# Side-chain swaps in a nanobody against a DUF3805 protein

The target was a DUF3805 domain-containing protein from Gammaproteobacteria.

Target sequence: MQMLETDWWTIELPPEWEAEQDDEVVVIEDEDGVSCIEISSLVREDGVVSDADLAGFSLDLREEGHTSRPVSVGAWRGELFVHDDAEHHWREWFLRQGGHFVYIAYHCLLEHKHMDDAAVDEILATLEPRNAA

Starting nanobody, numbered sequentially rather than by an antibody scheme: QVQLQESGGGLVQAGGSLRLSCAVSGSGFNIVIMDWYRQAPGKQRELVASLSGLGDANYADSVKGRFTITRDNAKNTVYLQMNSLKPEDTAVYYCHAIVFEKYARTKFEEYWGQGTQVTVSS

This is the structural model for those sequences.
């Protein structure tokens, strides 16, 4: 496992997973090109991210008819949506911890569905918030 | 892409009222949080009011009961009604938006307006 460190969070990656920053999103892909994890984050310096904030962030998914389940990922808590579109399988997390918010989208082609679920769960379980200096 | 334009600032006597507007232009976005910030000369910028995507409003203690944030989704505009104004409310007021984009990359983006001056005379 190697640690990836950003201003607002850290995550540990197995050697076969690579990360890059693309347009203010961290993109994490396995070397085989099967799976992609995208992480976007926000820090509310003057406040706390609430459950109402998270519900607002995911409103489009709910209006499309998708449902969520409550989840905890390490110190983070929030909602997980799991759904398919015509081409891809999606797992989307809306997570908060104090003033930190992270959105995580996992996707793969439908034919690869569930192949990397355990690896993705183990990677995301290492996600930790931090404050930048 | 997304642009925020404040209006409604100006000079007002203590005890008076003003209504600030922030028009949001652009397309293809869901605005998930709208804020008003202010910055007085020589001071740090401070959050004044916040409105969540579900309509929950929060206020700084210094303005509670005097200021009201509202949103008109049809006009894509957020308002700050400021009543019982005091000289210490004098500042540049900034509109700030957090947008959730599900375009090419799913991400959050922040946008700031240019600011509008509010001056409260005694």
């Amino acid at each position: 496992m190697q640690m990836l460190e950003t201003d607002w969070w850290t995550i540990e990656l197995p050697p076969e997973w690579e990360a890059e920053q693309d347009d203010e999103v961290v993109v994490i892909e396995d070397e085989d090109g099967v799976s992609c994890i995208e992480i976007s984050s926000l820090v509310r310096e003057d406040g706390v991210v609430s459950d109402a904030d998270l519900a607002g962030f995911s409103l489009d998914l709910r209006e499309e008819g998708h449902t969520s389940r409550p989840v905890s990922v390490g110190a983070w808590r929030g909602e997980l949506f799991v759904h398919d579109d015509a081409e891809h399988h999606w797992r989307e997390w809306f997570l908060r911890q104090g003033g930190h918010f992270v959105y995580i989208a996992y996707h793969c082609l439908l034919e690869h569905k569930h192949m990397d679920d355990a690896a993705v769960d183990e990677i995301l379980a290492t996600l930790e918030p931090r404050n930048a200096a | 892409q997304v642009q925020l334009q404040e209006s409604g600032g100006g000079l007002v006597q203590a005890g008076g009222s003003l209504r600030l507007s922030c028009a949001v232009s652009g397309s293809g976005f869901n605005i998930v949080i709208m804020d008003w910030y202010r910055q007085a000369p020589g001071k740090q910028r401070e959050l004044v009011a916040s409105l969540s995507g579900l309509g929950d409003a929060n206020y700084a203690d210094s303005v509670k009961g005097r200021f009201t944030i509202t949103r008109d989704n049809a006009k894509n505009t957020v308002y700050l009604q400021m009543n019982s104004l005091k000289p210490e409310d004098t500042a540049v007021y900034y509109c700030h938006a957090i947008v959730f984009e599900k375009y090419a990359r799913t991400k959050f983006e922040e946008y700031w307006g240019q600011g509008t001056q509010v001056t409260v005379s005694s």

Every structure and outcome described here was a computer prediction, not a laboratory measurement.

## The binder's loops around target Phe57

The first mutant carried V32A in CDR1, where the binder's Val32 rested against Phe57 in a target helix. With this swap, the binder was predicted to hold the target more tightly, and it became the current lead. Ala32 still touched Phe57, while binder Ile98 now reached that ring too and binder Ser52 met target Ala52. The smaller side chain probably let the neighboring loops settle closer.

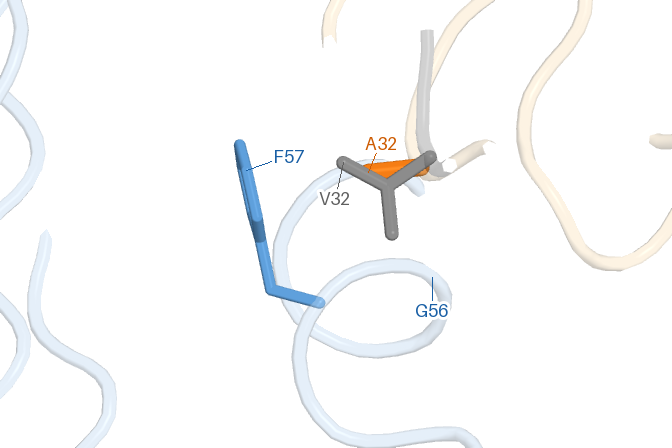
V32A beside target Gly56 and Phe57, with the old side chain gray, the new one orange and target residues blue. Only one of the repeated predictions is pictured each time, with dashes for its possible hydrogen bonds; the text counts only contacts that most of the models share.

The next mutant combined D56S in CDR2 with F108I in CDR3. Binder Asp56 had touched target Ala52, and binder Phe108 had spread across target Ser40, Leu42, Phe57, Phe101 and Tyr103. Adding the pair was expected to make binding tighter, and both swaps were carried forward. Ser56 only grazed Ala52, and Ile108 retained just Phe101. Removing a charge near an acidic target or relieving crowding could have helped, but the swaps were not tested separately.

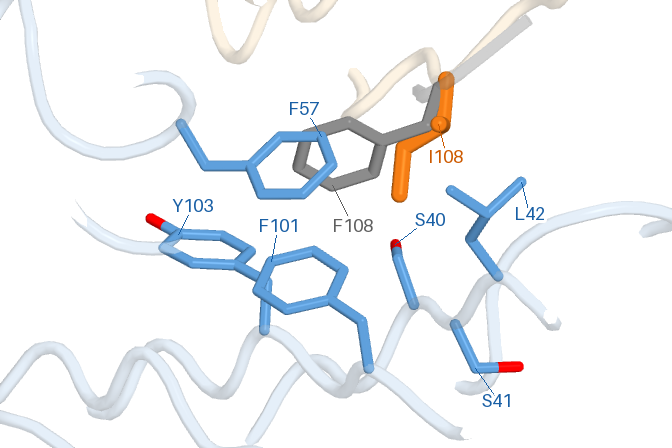
F108I with target Ser40, Leu42, Phe57, Phe101 and Tyr103.

I33M and L54K replaced binder Ile33, which lay against target Asp53 and Phe57, and binder Leu54, which met target Ala55. The mutant's predicted affinity was far lower than that of the current lead, and it was discarded. Met33 touched target Arg44 and Asp53 but left Phe57, while Lys54 stayed beside Ala55. Lost hydrophobic packing or a charge on a nonpolar patch might have been responsible.

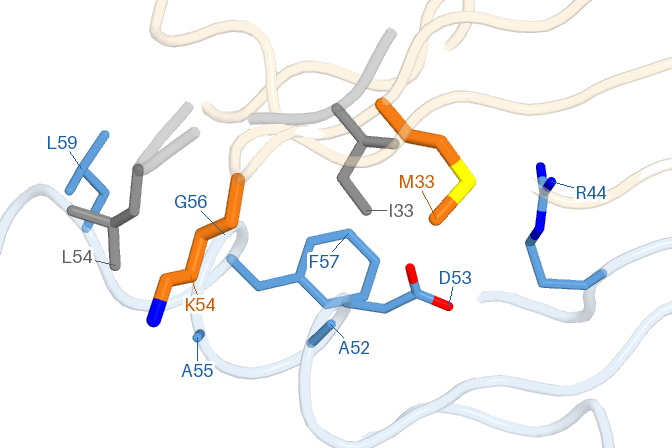
I33M and L54K with target Arg44, Asp53, Ala55 and Phe57.

In CDR3, F100R was paired with A104V. Binder Phe100 had touched target Phe57, whereas binder Ala104 had no lasting contact. Engineered into the current lead, the pair roughly preserved modelled binding and was not adopted. Arg100 lay along target Phe57, Phe94 and Tyr103, hydrogen-bonded to the Phe57 backbone and formed a salt bridge with target Asp60; Val104 stayed clear. The cost of partly burying a charge, or binder Ile33's departure from Phe57, may have offset these gains.

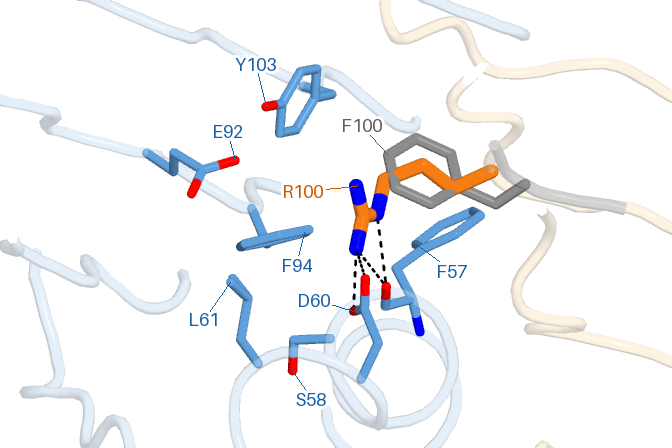
F100R with target Phe57, Asp60, Phe94 and Tyr103.

T106A trimmed binder Thr106, which sat on the target's strands at Val25 and Tyr103. In silico, affinity was on par with the current lead, which stayed in place. Ala106 kept Tyr103 but lost Val25, and binder Arg105 gained a salt bridge to target Asp22. The threonine side chain apparently contributed little that could not be replaced.

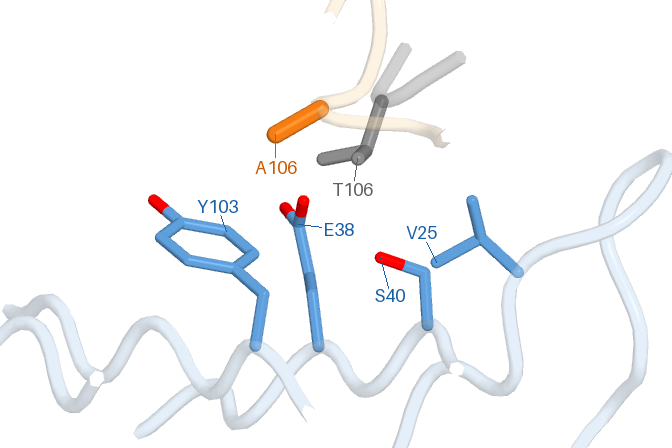
T106A with target Val25, Glu38, Ser40 and Tyr103.

## CDR1 and CDR2 at the target's helix and Arg44

A32F put an aromatic ring where binder Ala32 touched target Phe57. With it, the binder was predicted to grip the target less firmly, and the swap was dropped. Phe32 still met Phe57, but binder Ile33 and Ile98 both lost that residue, and the salt bridge from framework Arg45 to target Glu45 disappeared. The bulky ring probably held its neighbors away.

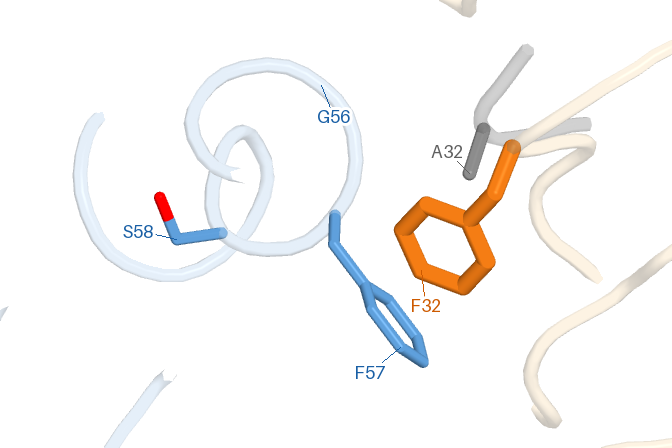
A32F with target Gly56, Phe57 and Ser58.

A32I and L54S changed the binder residues touching target Phe57 and Ala55, respectively. Adding them was expected to make binding weaker, so neither was kept. Ile32 met target Gly56 and Phe57, and Ser54 traded its Ala55 contact for a hydrogen bond to the backbone of target Ala52. Binder Arg45 again lost its salt bridge. Crowding at position 32 fitted the earlier results, although losing leucine's nonpolar surface could also have mattered.

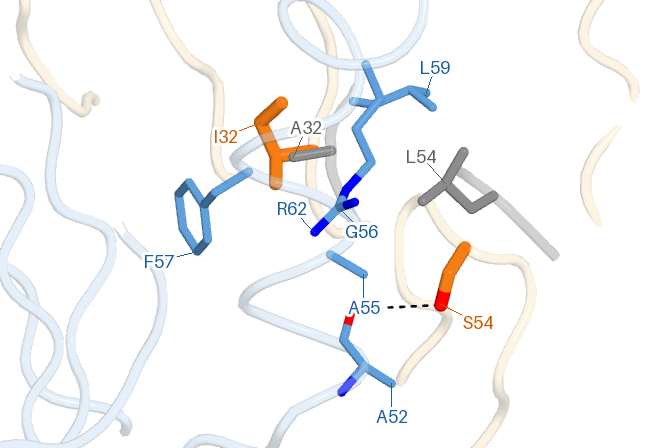
A32I and L54S with target Ala52, Ala55, Gly56 and Phe57.

D35Q neutralized binder Asp35, a CDR1 residue that formed a salt bridge with Arg44 in a target loop. The mutant's computed affinity fell below that of the current lead, and aspartate was retained. Gln35 hardly reached Arg44, and no other contact changed. The charge pair therefore seemed a real contributor that a neutral amide could not replace.

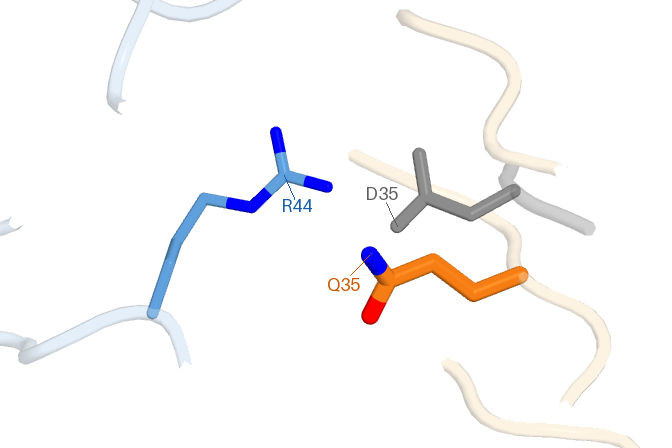
D35Q with target Arg44.

## CDR3 and its neighbors across the helix and strands

F100Y and K107N were introduced together. Binder Phe100 had rested on target Phe57, and binder Lys107 made no persistent contact at this stage. In the model, the pair tightened binding greatly, and this mutant became the current lead. Tyr100 kept Phe57, leaned against target Asp60 and hydrogen-bonded to its side chain and to the backbone of target Leu59 and Asp60. Asn107 merely brushed target Val25. Tyrosine's ability to combine ring packing with polar bonding offered a plausible explanation, but neither swap was isolated.

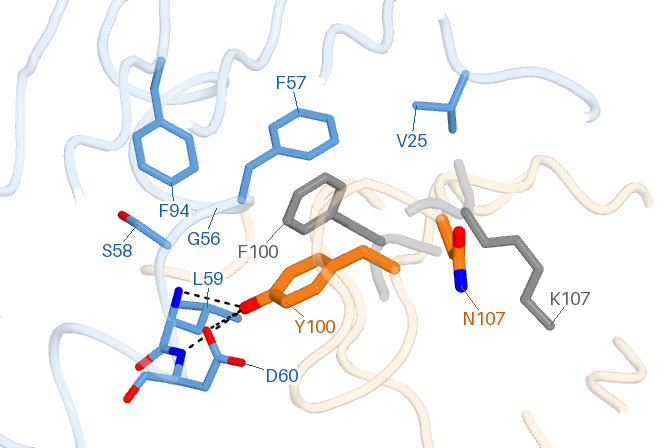
F100Y and K107N with target Val25, Phe57, Leu59 and Asp60.

T106A was then tried in this new background, where binder Thr106 touched target Val25, Glu38 and Tyr103 and made a backbone hydrogen bond to target Ser40. In silico, affinity again matched the current lead, and threonine stayed. Ala106 lost only Glu38. Because the bond to Ser40 came from the binder's main chain, a smaller side chain could evidently support it.

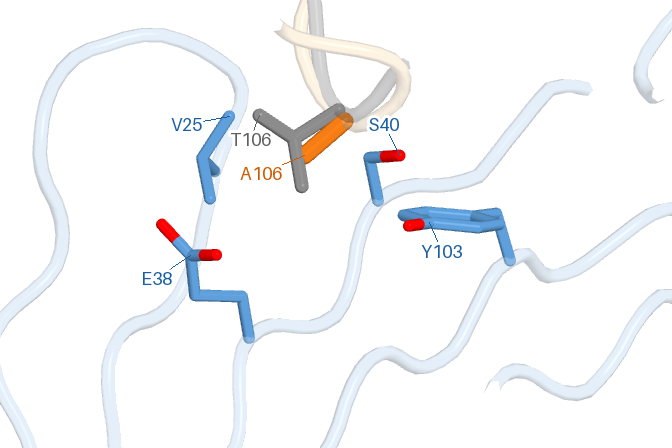
T106A with target Val25, Glu38, Ser40 and Tyr103.

A32V restored valine where binder Ala32 met target Gly56 and Phe57, while E101D shortened binder Glu101, which had no stable contact. With both, the binder was predicted to hold the target far less tightly, and they were rejected. Val32 kept the same partners and Asp101 gained none, but binder Ile33 lost Phe57 and binder Tyr100 lost its hydrogen bonds to the target backbone. Renewed crowding at position 32 was a likely cause, though Asp101 might also have reshaped CDR3.

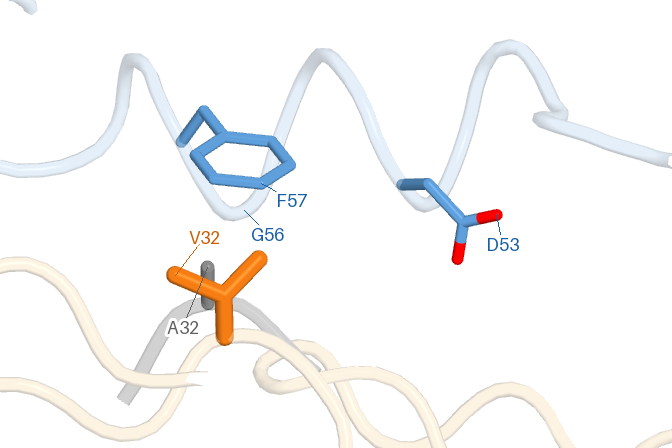
A32V with target Asp53, Gly56 and Phe57.

L54P altered the CDR2 leucine that lay against target Ala55 and Leu59. Adding proline was expected to make little difference to binding, and the current lead stood. Pro54 touched both of the same residues, suggesting that a compact nonpolar ring could cover this patch about as well as leucine.

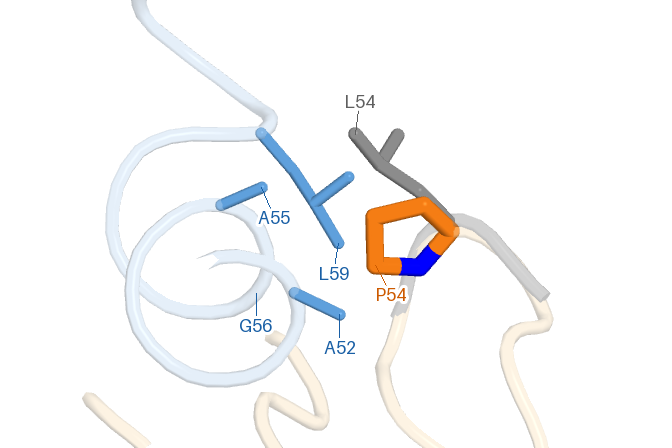
L54P with target Ala52, Ala55, Gly56 and Leu59.

R105I replaced binder Arg105, which touched target Asp60, Leu61 and Tyr103 and formed salt bridges with target Asp60 and Glu92. The mutant's predicted affinity was lower than the current lead's, so arginine remained. Ile105 met only target Phe57 and Tyr103, and binder Tyr100 lost its hydrogen bonds to Asp60. This acidic patch probably needed a long, positively charged partner, which may also have steadied the loop.

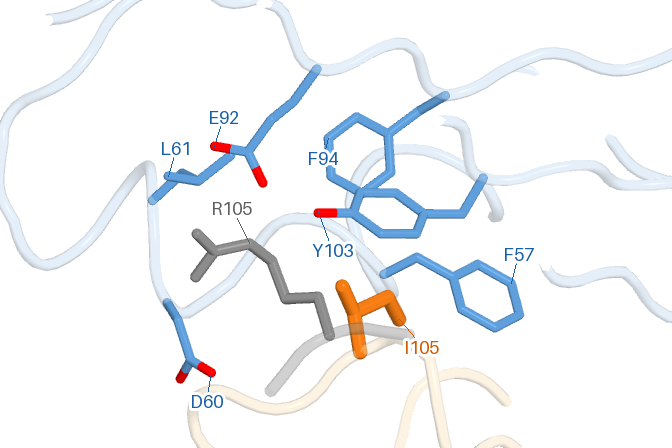
R105I with target Phe57, Asp60, Leu61, Glu92 and Tyr103.

I108Y enlarged binder Ile108, which sat against target Phe57 and Phe101. Engineered into the current lead, it loosened modelled binding and was set aside. Tyr108 kept both partners, added target Leu42 and Tyr103 and hydrogen-bonded to the Phe57 backbone, while binder Thr106 lost target Glu38. The added contacts did not explain the decline. As possibly with the original phenylalanine, an aromatic ring may have been too bulky here.

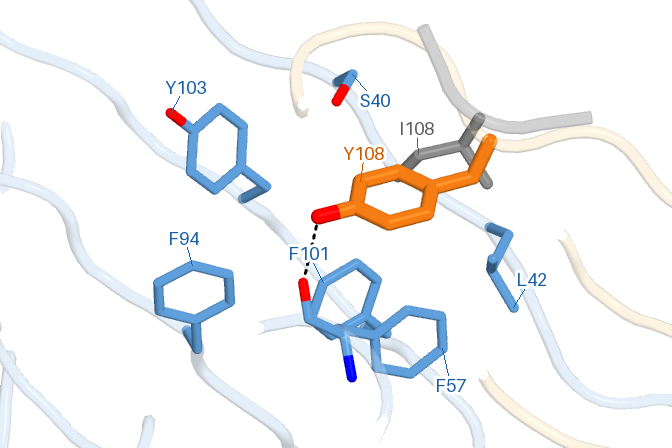
I108Y with target Leu42, Phe57, Phe101 and Tyr103.

Y100V was combined with T106N. Binder Tyr100 had touched target Phe57 and bonded to Leu59 and Asp60, while binder Thr106 lay by target Val25, Glu38, Ser40 and Tyr103. In silico, affinity was level with the current lead, which was retained. Val100 kept only Phe57; Asn106 held threonine's partners and added a hydrogen bond to Glu38. Either that bond compensated, or tyrosine's polar contacts mattered less than they had appeared to.

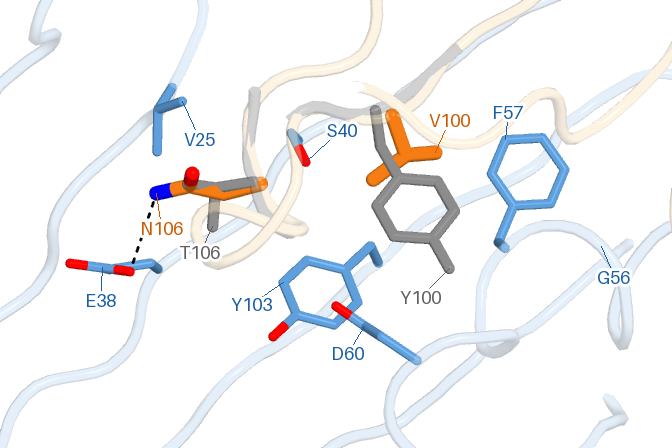
Y100V and T106N with target Val25, Glu38, Ser40, Phe57, Asp60 and Tyr103.

A32P and I98V changed binder Ala32, beside target Gly56 and Phe57, and binder Ile98, beside target Leu42 and Phe57. With these swaps, the binder was predicted to bind much as before, and they were not carried forward. Both new residues kept the old contacts, although binder Leu54 lost target Leu59. Proline's compact ring apparently fitted at position 32, perhaps helped by the smaller Val98.

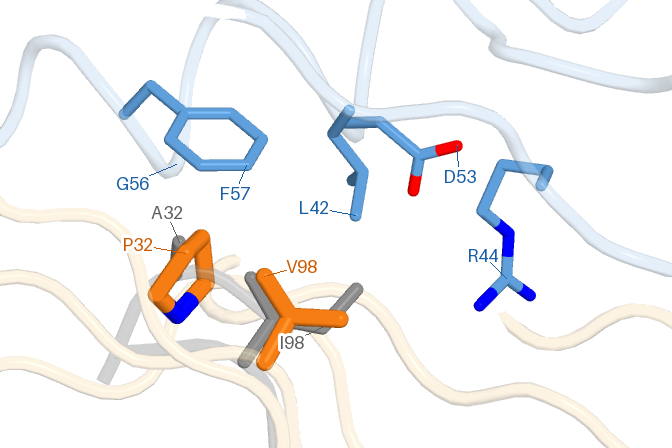
A32P and I98V with target Leu42, Gly56 and Phe57.

## The complete interface

The best design overall carried V32A, D56S, F100Y, K107N and F108I. Its predicted binding was far better than that of the starting nanobody, and its interface was modelled with confidence.

Final sequence: QVQLQESGGGLVQAGGSLRLSCAVSGSGFNIAIMDWYRQAPGKQRELVASLSGLGSANYADSVKGRFTITRDNAKNTVYLQMNSLKPEDTAVYYCHAIVYEKYARTNIEEYWGQGTQVTVSS

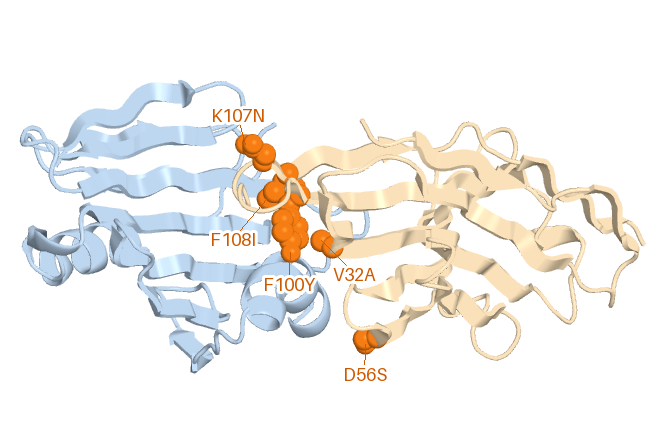
The whole final complex, with the target pale blue, the binder pale orange and side chains that differ from the start as orange spheres.

The predictions favored a snug nonpolar rim around target Phe57: alanine at binder position 32, with proline tolerated alongside Val98, and aliphatic residues at 33, 98 and 108. On either side, they favored complementary charges, with binder Asp35 facing target Arg44 and binder Arg105 facing target Asp60 and Glu92.

Leucine or proline suited binder position 54, over target Ala55 and Leu59. Tyr100 with Asn107 was the preferred pairing, although Val100 with Asn106 did about as well. Position 106 accepted several small side chains while its backbone bonded to target Ser40.

The models argued against valine or larger side chains at binder position 32, tyrosine at 108, and removal of the charge at 35 or 105. Less certainly, they disfavored Met33 and polar residues at 54. Throughout, a side chain that touched more of the target was not necessarily predicted to bind it better.